# Substitutions in a minibinder against a CYTH domain

An asparagine on one of the target's strands lies within reach of both helices of the binder, with a hydrophobic patch and several glutamates nearby. The target is a CYTH domain-containing protein from unclassified Candidatus Absconditabacteria, and the binder has 63 residues.

Target sequence: MAVEYETKVLNIDVEAVKQQLKELGAVFVGKKNFRRYVYDMNPPQAEKRMRLRTDGKITTLTIKHIVDRKAIDGVQEREVGVEDFDQMNTLLEQLDYRAKSYQENVRESFILGDCNLEVDSRPLIPAYLEIEGPNKEAVVEVLRKLSVSGEVTSENTTEVYKRYGINIKDYPTLSFS

Starting binder: GEEERRRRIHPQLQDAYYEARDFRAWVLRLHKAGALTEEQYRSLSAQQWEMMKEAHRLAALLQ

Here is the predicted structure of the unmutated complex.
């Protein structure tokens, strides 16, 4: 049975939404500033990628090896914590690993009613709100309480970028600067 | 600023909240991969939302 317990509201006014959440008594959970580099292996190997990620507090380096895309054990991962995102990238560059992509996003998380809400800001597109709940009725109730005028969709991030004429693959760097 | 005027999750619950979110992401990933029976998926999903519901209750109490 498919679970339809999450939705996005596109093209939001971030400050207006946050003010409405405050007035409705929503609990602010936290703000995360995500940054990530993706690297090919050197020399390149099919189905093997390296990623350096941070959420602003915790940074990790991960090697992912896709053995069989359709099996649960078809993706193998090894992950370690690293202390500094920028210094790790510099080290990797000195080892001749150059990132093939770099991306940023900012996510602010809230609780309202039985739902988790996130205001997600990404480069080149308007911010959007994600709502996730235990059932459809909970999500619909949150939507009813919020006076947002954006478009409701179930599209993933790649599809959302395409709405704005952006193919993510054409942007090796997606940053706010 | 705005941080000073908003209801905020208790700092000790913040990490637990994010861990519960990560667990749900894994349940969804396993279901999409076909690794769970429908009964297993429903059971894990229900348990995840009961945990999230408790996190929401504690966030309201421990402000």
């Amino acid at each position: 049975m498919a679970v339809e317990y999450e939705t996005k509201v596109l093209n939001i006014d971030v400050e207006a939404v946050k003010q409405q959440l405050k007035e409705l008594g929503a609990v602010f959970v936290g703000k995360k500033n995500f940054r990530r580099y993706v690297y090919d292996m050197n020399p390149p190997q099919a189905e093997k990628r390296m990623r350096l990620r941070t959420d602003g507090k915790i940074t990790t380096l991960t090697i992912k090896h896709i053995v069989d895309r359709k099996a649960i054990d078809g993706v193998q991962e090894r992950e370690v914590g690293v202390e500094d995102f920028d210094q790790m990238n510099t080290l990797l560059e000195q080892l001749d690993y150059r990132a093939k992509s770099y991306q940023e996003n900012v996510r602010e998380s809230f609780i309202l009613g039985d739902c988790n809400l996130e205001v997600d800001s990404r480069p080149l597109i308007p911010a959007y709100l994600e709502i996730e709940g235990p059932n459809k009725e909970a999500v619909v109730e949150v939507l009813r309480k919020l006076s947002v005028s954006g478009e409701v969709t179930s599209e993933n991030t790649t599809e959302v970028y395409k709405r704005y004429g952006i193919n993510i693959k054409d942007y090796p760097t997606l940053s706010f600067s | 600023g705005e941080e000073e005027r908003r209801r905020r999750i208790h700092p000790q619950l913040q990490d637990a909240y994010y861990e519960a979110r990560d667990f749900r992401a894994w349940v969804l990933r396993l279901h999409k991969a076909g690794a769970l029976t429908e009964e297993q998926y429903r059971s894990l999903s229900a348990q995840q939302w009961e945990m999230m519901k408790e996190a929401h209750r504690l966030a309201a109490l421990l402000q």

Every structure and outcome here comes from computational prediction, and none from experiment. Each variant makes one substitution in the running best, initially the starting binder.

## Variant 1

Q: Binder Y18, in helix 1, rests against target V29 and K32. Is Y to F at position 18 a predicted improvement?

A: No, it's a large step backward, with no reliable pose. A polar group may matter near target K32, though the contacts don't establish this.

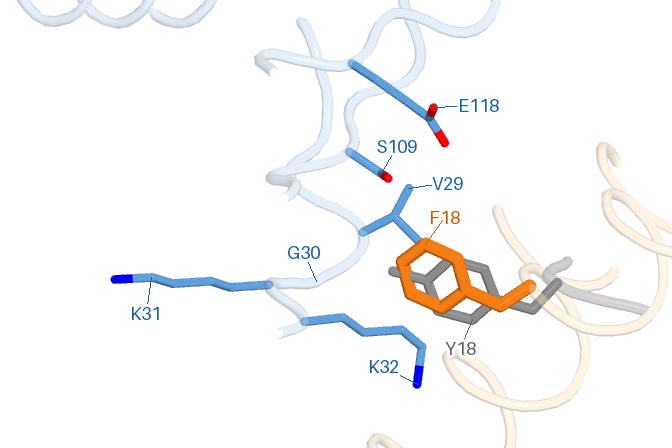
Y to F at position 18 near target V29 and K32, with the old side chain gray, the new one orange and target residues blue. Each close-up shows one of several predicted models, with close polar atoms joined by dashes; a bond that most other predictions lack is treated as absent in the text.

## Variant 2

Q: Binder H56, in helix 2, lies against target I111, D114 and C115, hydrogen-bonding to N116 and the G113 backbone. Does H to K at position 56 strengthen the modelled hold?

A: No, predicted binding gets much weaker, and placement is uncertain. Flexible lysine probably cannot reproduce the ring's hydrogen-bond geometry.

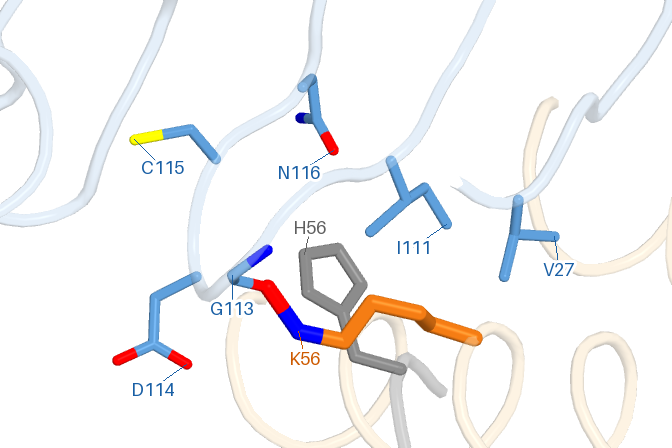
H to K at position 56, near target I111, G113 and N116.

## Variant 3

Q: Binder Q14, in helix 1, hydrogen-bonds to the target V29 backbone. Would Q to K at position 14 make a stronger or weaker binder?

A: Much weaker, by prediction, with no settled pose. A neutral amide may suit that backbone better than a charged amine.

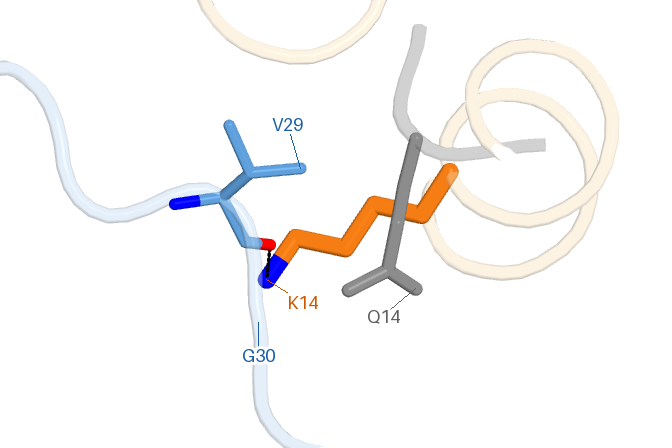
Q to K at position 14, near target V29 and G30.

## Variant 4

Q: Binder R24, in helix 1, leans on target E132 and forms a salt bridge with it. Is R to N at position 24 likely to gain or lose affinity?

A: Likely to lose a great deal, and no dependable pose emerges. Asparagine presumably lacks the necessary reach and charge.

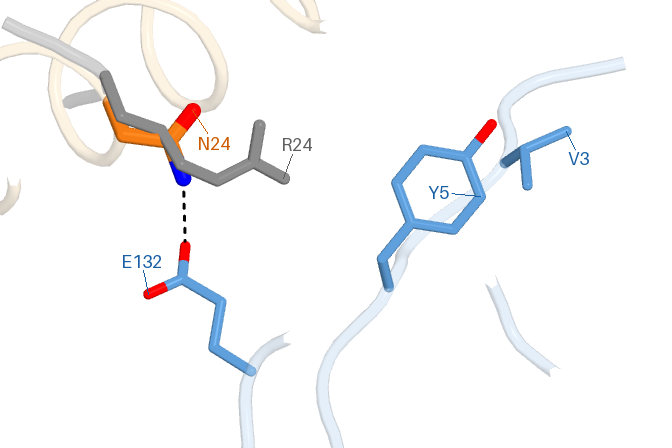
R to N at position 24, near target E132.

## Variant 5

Q: Binder A59, in helix 2, grazes target V27 and I111. How does A to P at position 59 affect predicted affinity?

A: It decreases, and the docking is doubtful. Proline lacks a backbone NH and may distort the helix.

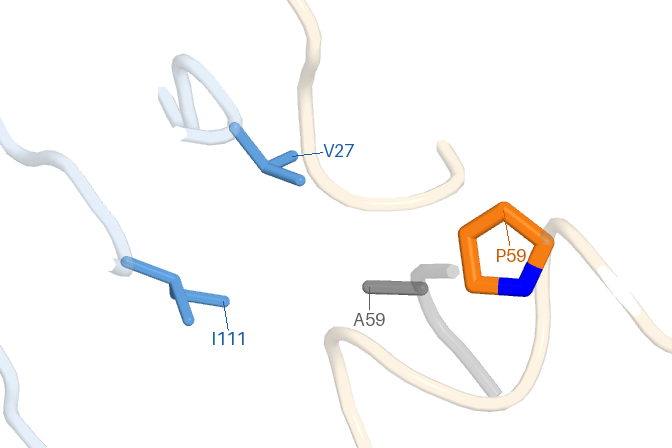
H-helix substitution A to P at position 59, laid onto the earlier pose, near target V27 and I111.

## Variant 6

Q: Binder H56 hydrogen-bonds to target G113 and N116. Is H to I at position 56 a predicted improvement?

A: No, it's a step backward, without a trustworthy pose. Isoleucine's side chain cannot hydrogen-bond, so hydrophobic bulk alone seems insufficient.

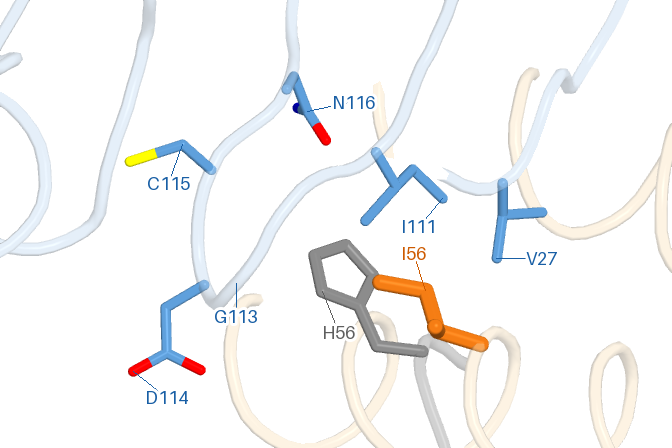
H to I at position 56, near target I111, G113 and N116.

## Variant 7

Q: Binder H56 fits against target I111, D114 and C115. Does H to W at position 56 strengthen the modelled hold?

A: No, predicted binding gets much weaker, and the pose is unresolved. Tryptophan keeps a ring NH but is probably too large.

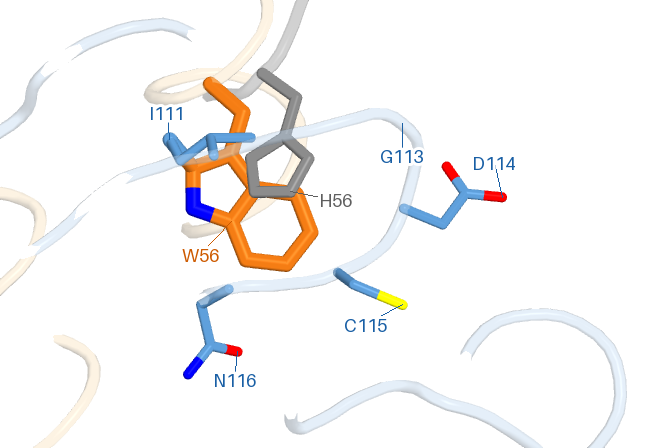
H to W at position 56, near target I111, D114 and C115.

## Variant 8

Q: Binder A59 only brushes target V27 and I111. Would A to R at position 59 make a stronger or weaker binder?

A: Much weaker, by prediction, with no clear placement. A long, charged side chain likely sits poorly against these hydrophobic residues.

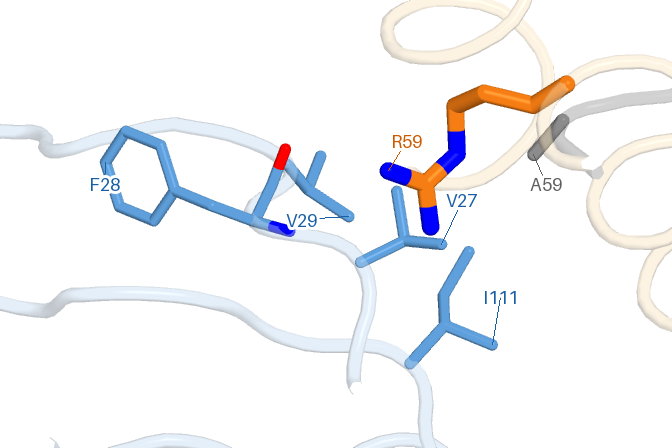
A to R at position 59, laid onto the earlier pose, near target V27 and I111.

## Variant 9

Q: Binder R24 pairs with target E132. Is R to K at position 24 likely to gain or lose affinity?

A: Likely neither; affinity probably holds. K24 forms salt bridges with target E4 and E132, suggesting that a long, positive side chain is what matters. The running best remains the starting binder.

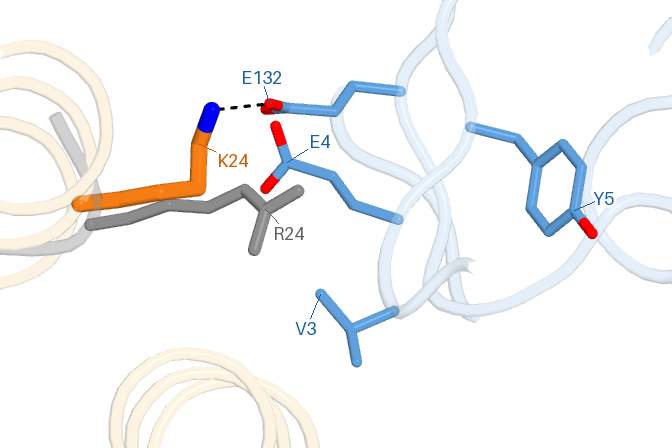
R to K at position 24, near target E4 and E132.

## Variant 10

Q: Binder Q48, in helix 2, has no consistent target contact. How does Q to Y at position 48 affect predicted affinity?

A: It increases greatly, making this the running best. Y48 lies against target E132 and hydrogen-bonds to it and to N116. The rigid ring probably fills a gap while positioning its hydroxyl near these polar partners.

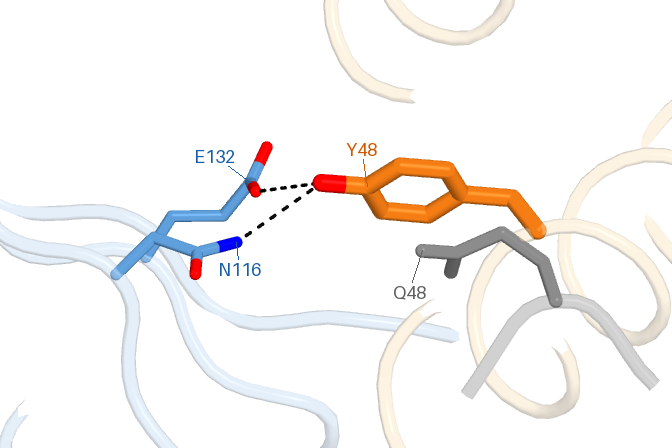
Q to Y at position 48, near target N116 and E132.

## Variant 11

Q: In the running best, binder H56 touches target I111, D114 and C115 and hydrogen-bonds to N116. Is H to R at position 56 a predicted improvement?

A: No, it's a large step backward. R56 keeps target I111 and gains a salt bridge with D114, but loses the N116 bond. Binder Y48 also loses its bond to target E132, and binder M52 leaves target N116. The salt bridge apparently cannot make up for this disruption.

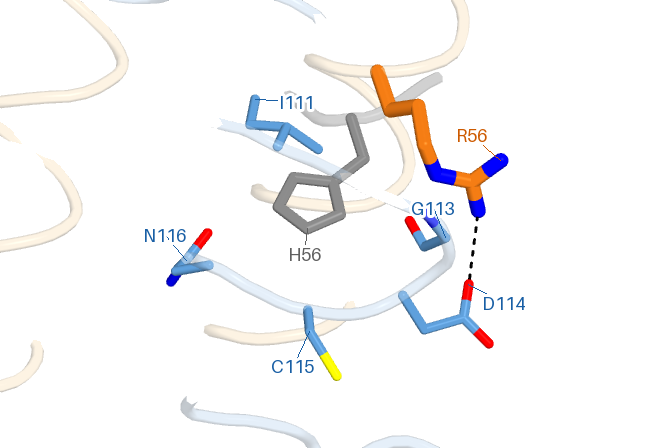
H to R at position 56, near target I111, D114 and N116.

## Variant 12

Q: Binder G34, in the loop between helices, makes no lasting target contact. Does G to L at position 34 strengthen the modelled hold?

A: Yes, it strengthens predicted binding and becomes the running best. L34 only skims target R69, which hardly explains the gain. Farther away, binder H10 gains hydrogen bonds to the target F28 and V29 backbone, while binder R6 and R7 lose contacts, so the effect may be indirect.

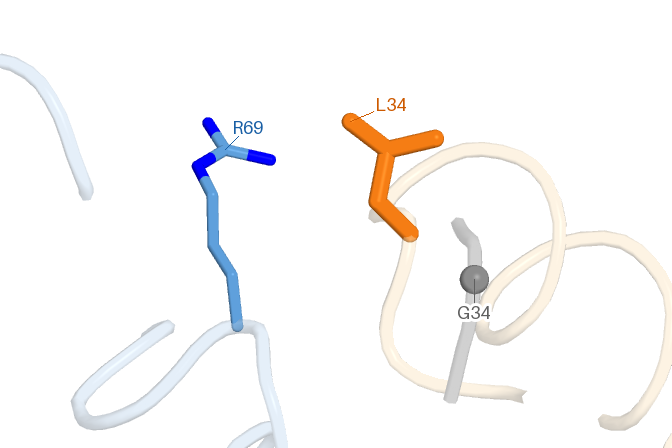
G to L at position 34, near target R69.

## Variant 13

Q: Binder Y18 still rests against target V29 and K32. Would Y to D at position 18 make a stronger or weaker binder?

A: Neither; predicted binding is comparable, and the running best keeps Y18. D18 forms a salt bridge with target K32, perhaps offsetting the lost packing. Since phenylalanine fares poorly in the starting binder, polarity may matter more than a ring.

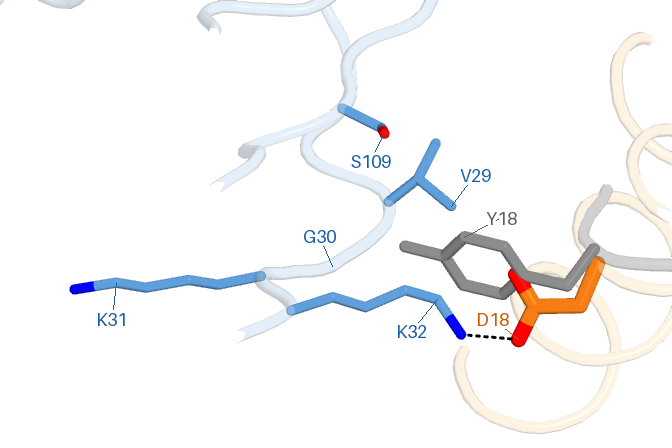
Y to D at position 18, near target V29 and K32.

## Variant 14

Q: Binder Y48 lies against target E132 and hydrogen-bonds to it and to N116. Is Y to S at position 48 likely to gain or lose affinity?

A: Likely to lose a great deal, and no convincing pose remains. Serine has a hydroxyl but, it seems, too little reach and bulk.

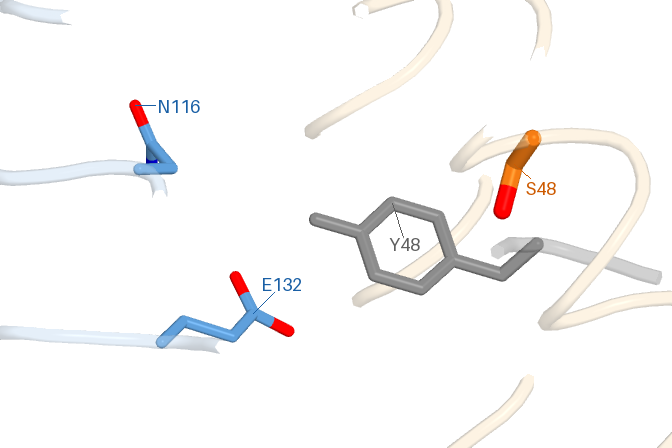
Y to S at position 48, near target N116 and E132.

## Variant 15

Q: Binder H56 nestles against target I111, D114 and C115, bonding to G113 and N116. How does H to G at position 56 affect predicted affinity?

A: It decreases sharply. G56 scarcely meets target I111, the pose moves, and binder H10 and Y17 lose hydrogen bonds. The histidine appears to hold the wider interface in register.

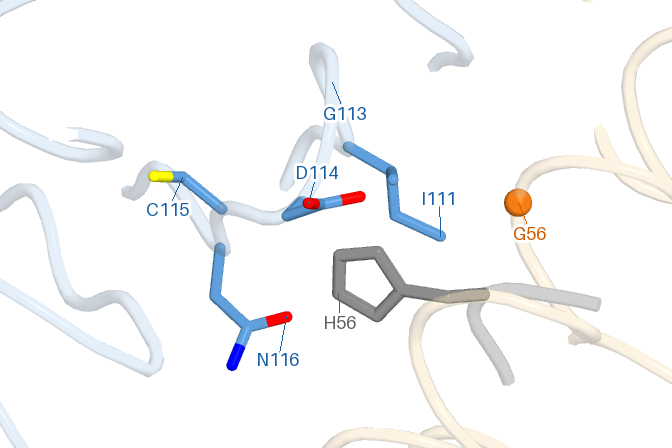
H to G at position 56, near target I111, G113 and N116.

## Variant 16

Q: Binder Y17, in helix 1, covers target V29, S109, I111 and N116 and hydrogen-bonds to E118. Is Y to N at position 17 a predicted improvement?

A: No, it's a step backward. N17 retains only target V29, and binder M52 and H56 also lose contacts. Asparagine is probably too small to span this patch.

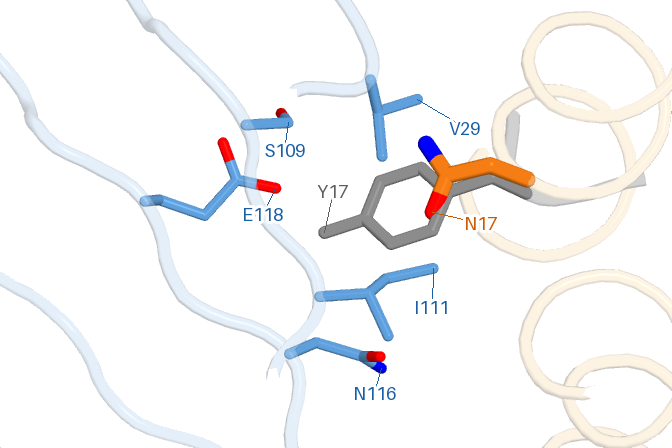
Y to N at position 17, near target V29, I111 and E118.

## Variant 17

Q: Binder S45, in helix 2, has no persistent target contact. Does S to F at position 45 strengthen the modelled hold?

A: Yes, it strengthens predicted binding and becomes the running best. F45 settles against target V3 and E4, likely covering surface that serine cannot reach.

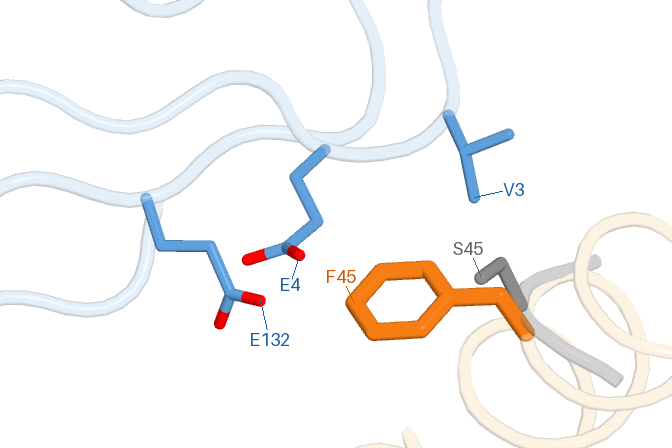
S to F at position 45, near target V3 and E4.

## Variant 18

Q: Binder L36, in the loop, touches target I72. Would L to M at position 36 make a stronger or weaker binder?

A: Neither; predicted binding is comparable, so L36 stays. M36 also touches target I72, although binder L30 loses that contact. Either hydrophobic side chain seems adequate.

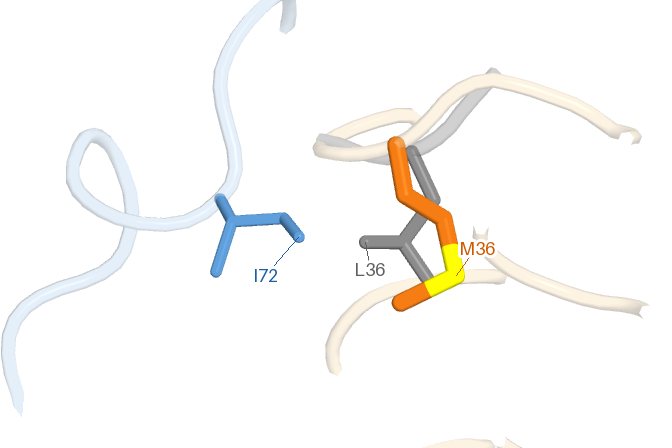
L to M at position 36, near target I72.

## What this target wants

The overall best is variant 17, carrying Q to Y at position 48, G to L at position 34 and S to F at position 45. It is predicted to bind far better than the start, with a confidently modelled interface.

Final binder: GEEERRRRIHPQLQDAYYEARDFRAWVLRLHKALALTEEQYRSLFAQYWEMMKEAHRLAALLQ

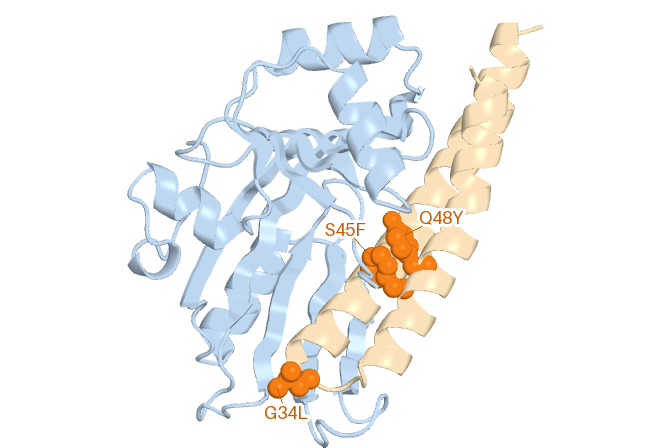
The final complex, with the target pale blue, the binder pale orange and side chains that differ from the start as orange spheres.

The predictions favor a core around target N116, with binder H56 supplying a compact, hydrogen-bonding ring and binder Y17 and Y48 reaching target E118 and E132, respectively. They favor a long, positive side chain at binder position 24 for the target's glutamates, and glutamine at 14 for the target V29 backbone. At the edges, they favor binder F45 against target V3 and E4, leucine at 34 for less certain reasons, leucine or methionine at 36, and tyrosine or aspartate at 18.

They disfavor every tested replacement of binder H56, small side chains at 17, 24 or 48, lysine at 14, phenylalanine at 18, and proline or arginine at 59, where alanine suits the target's hydrophobic patch.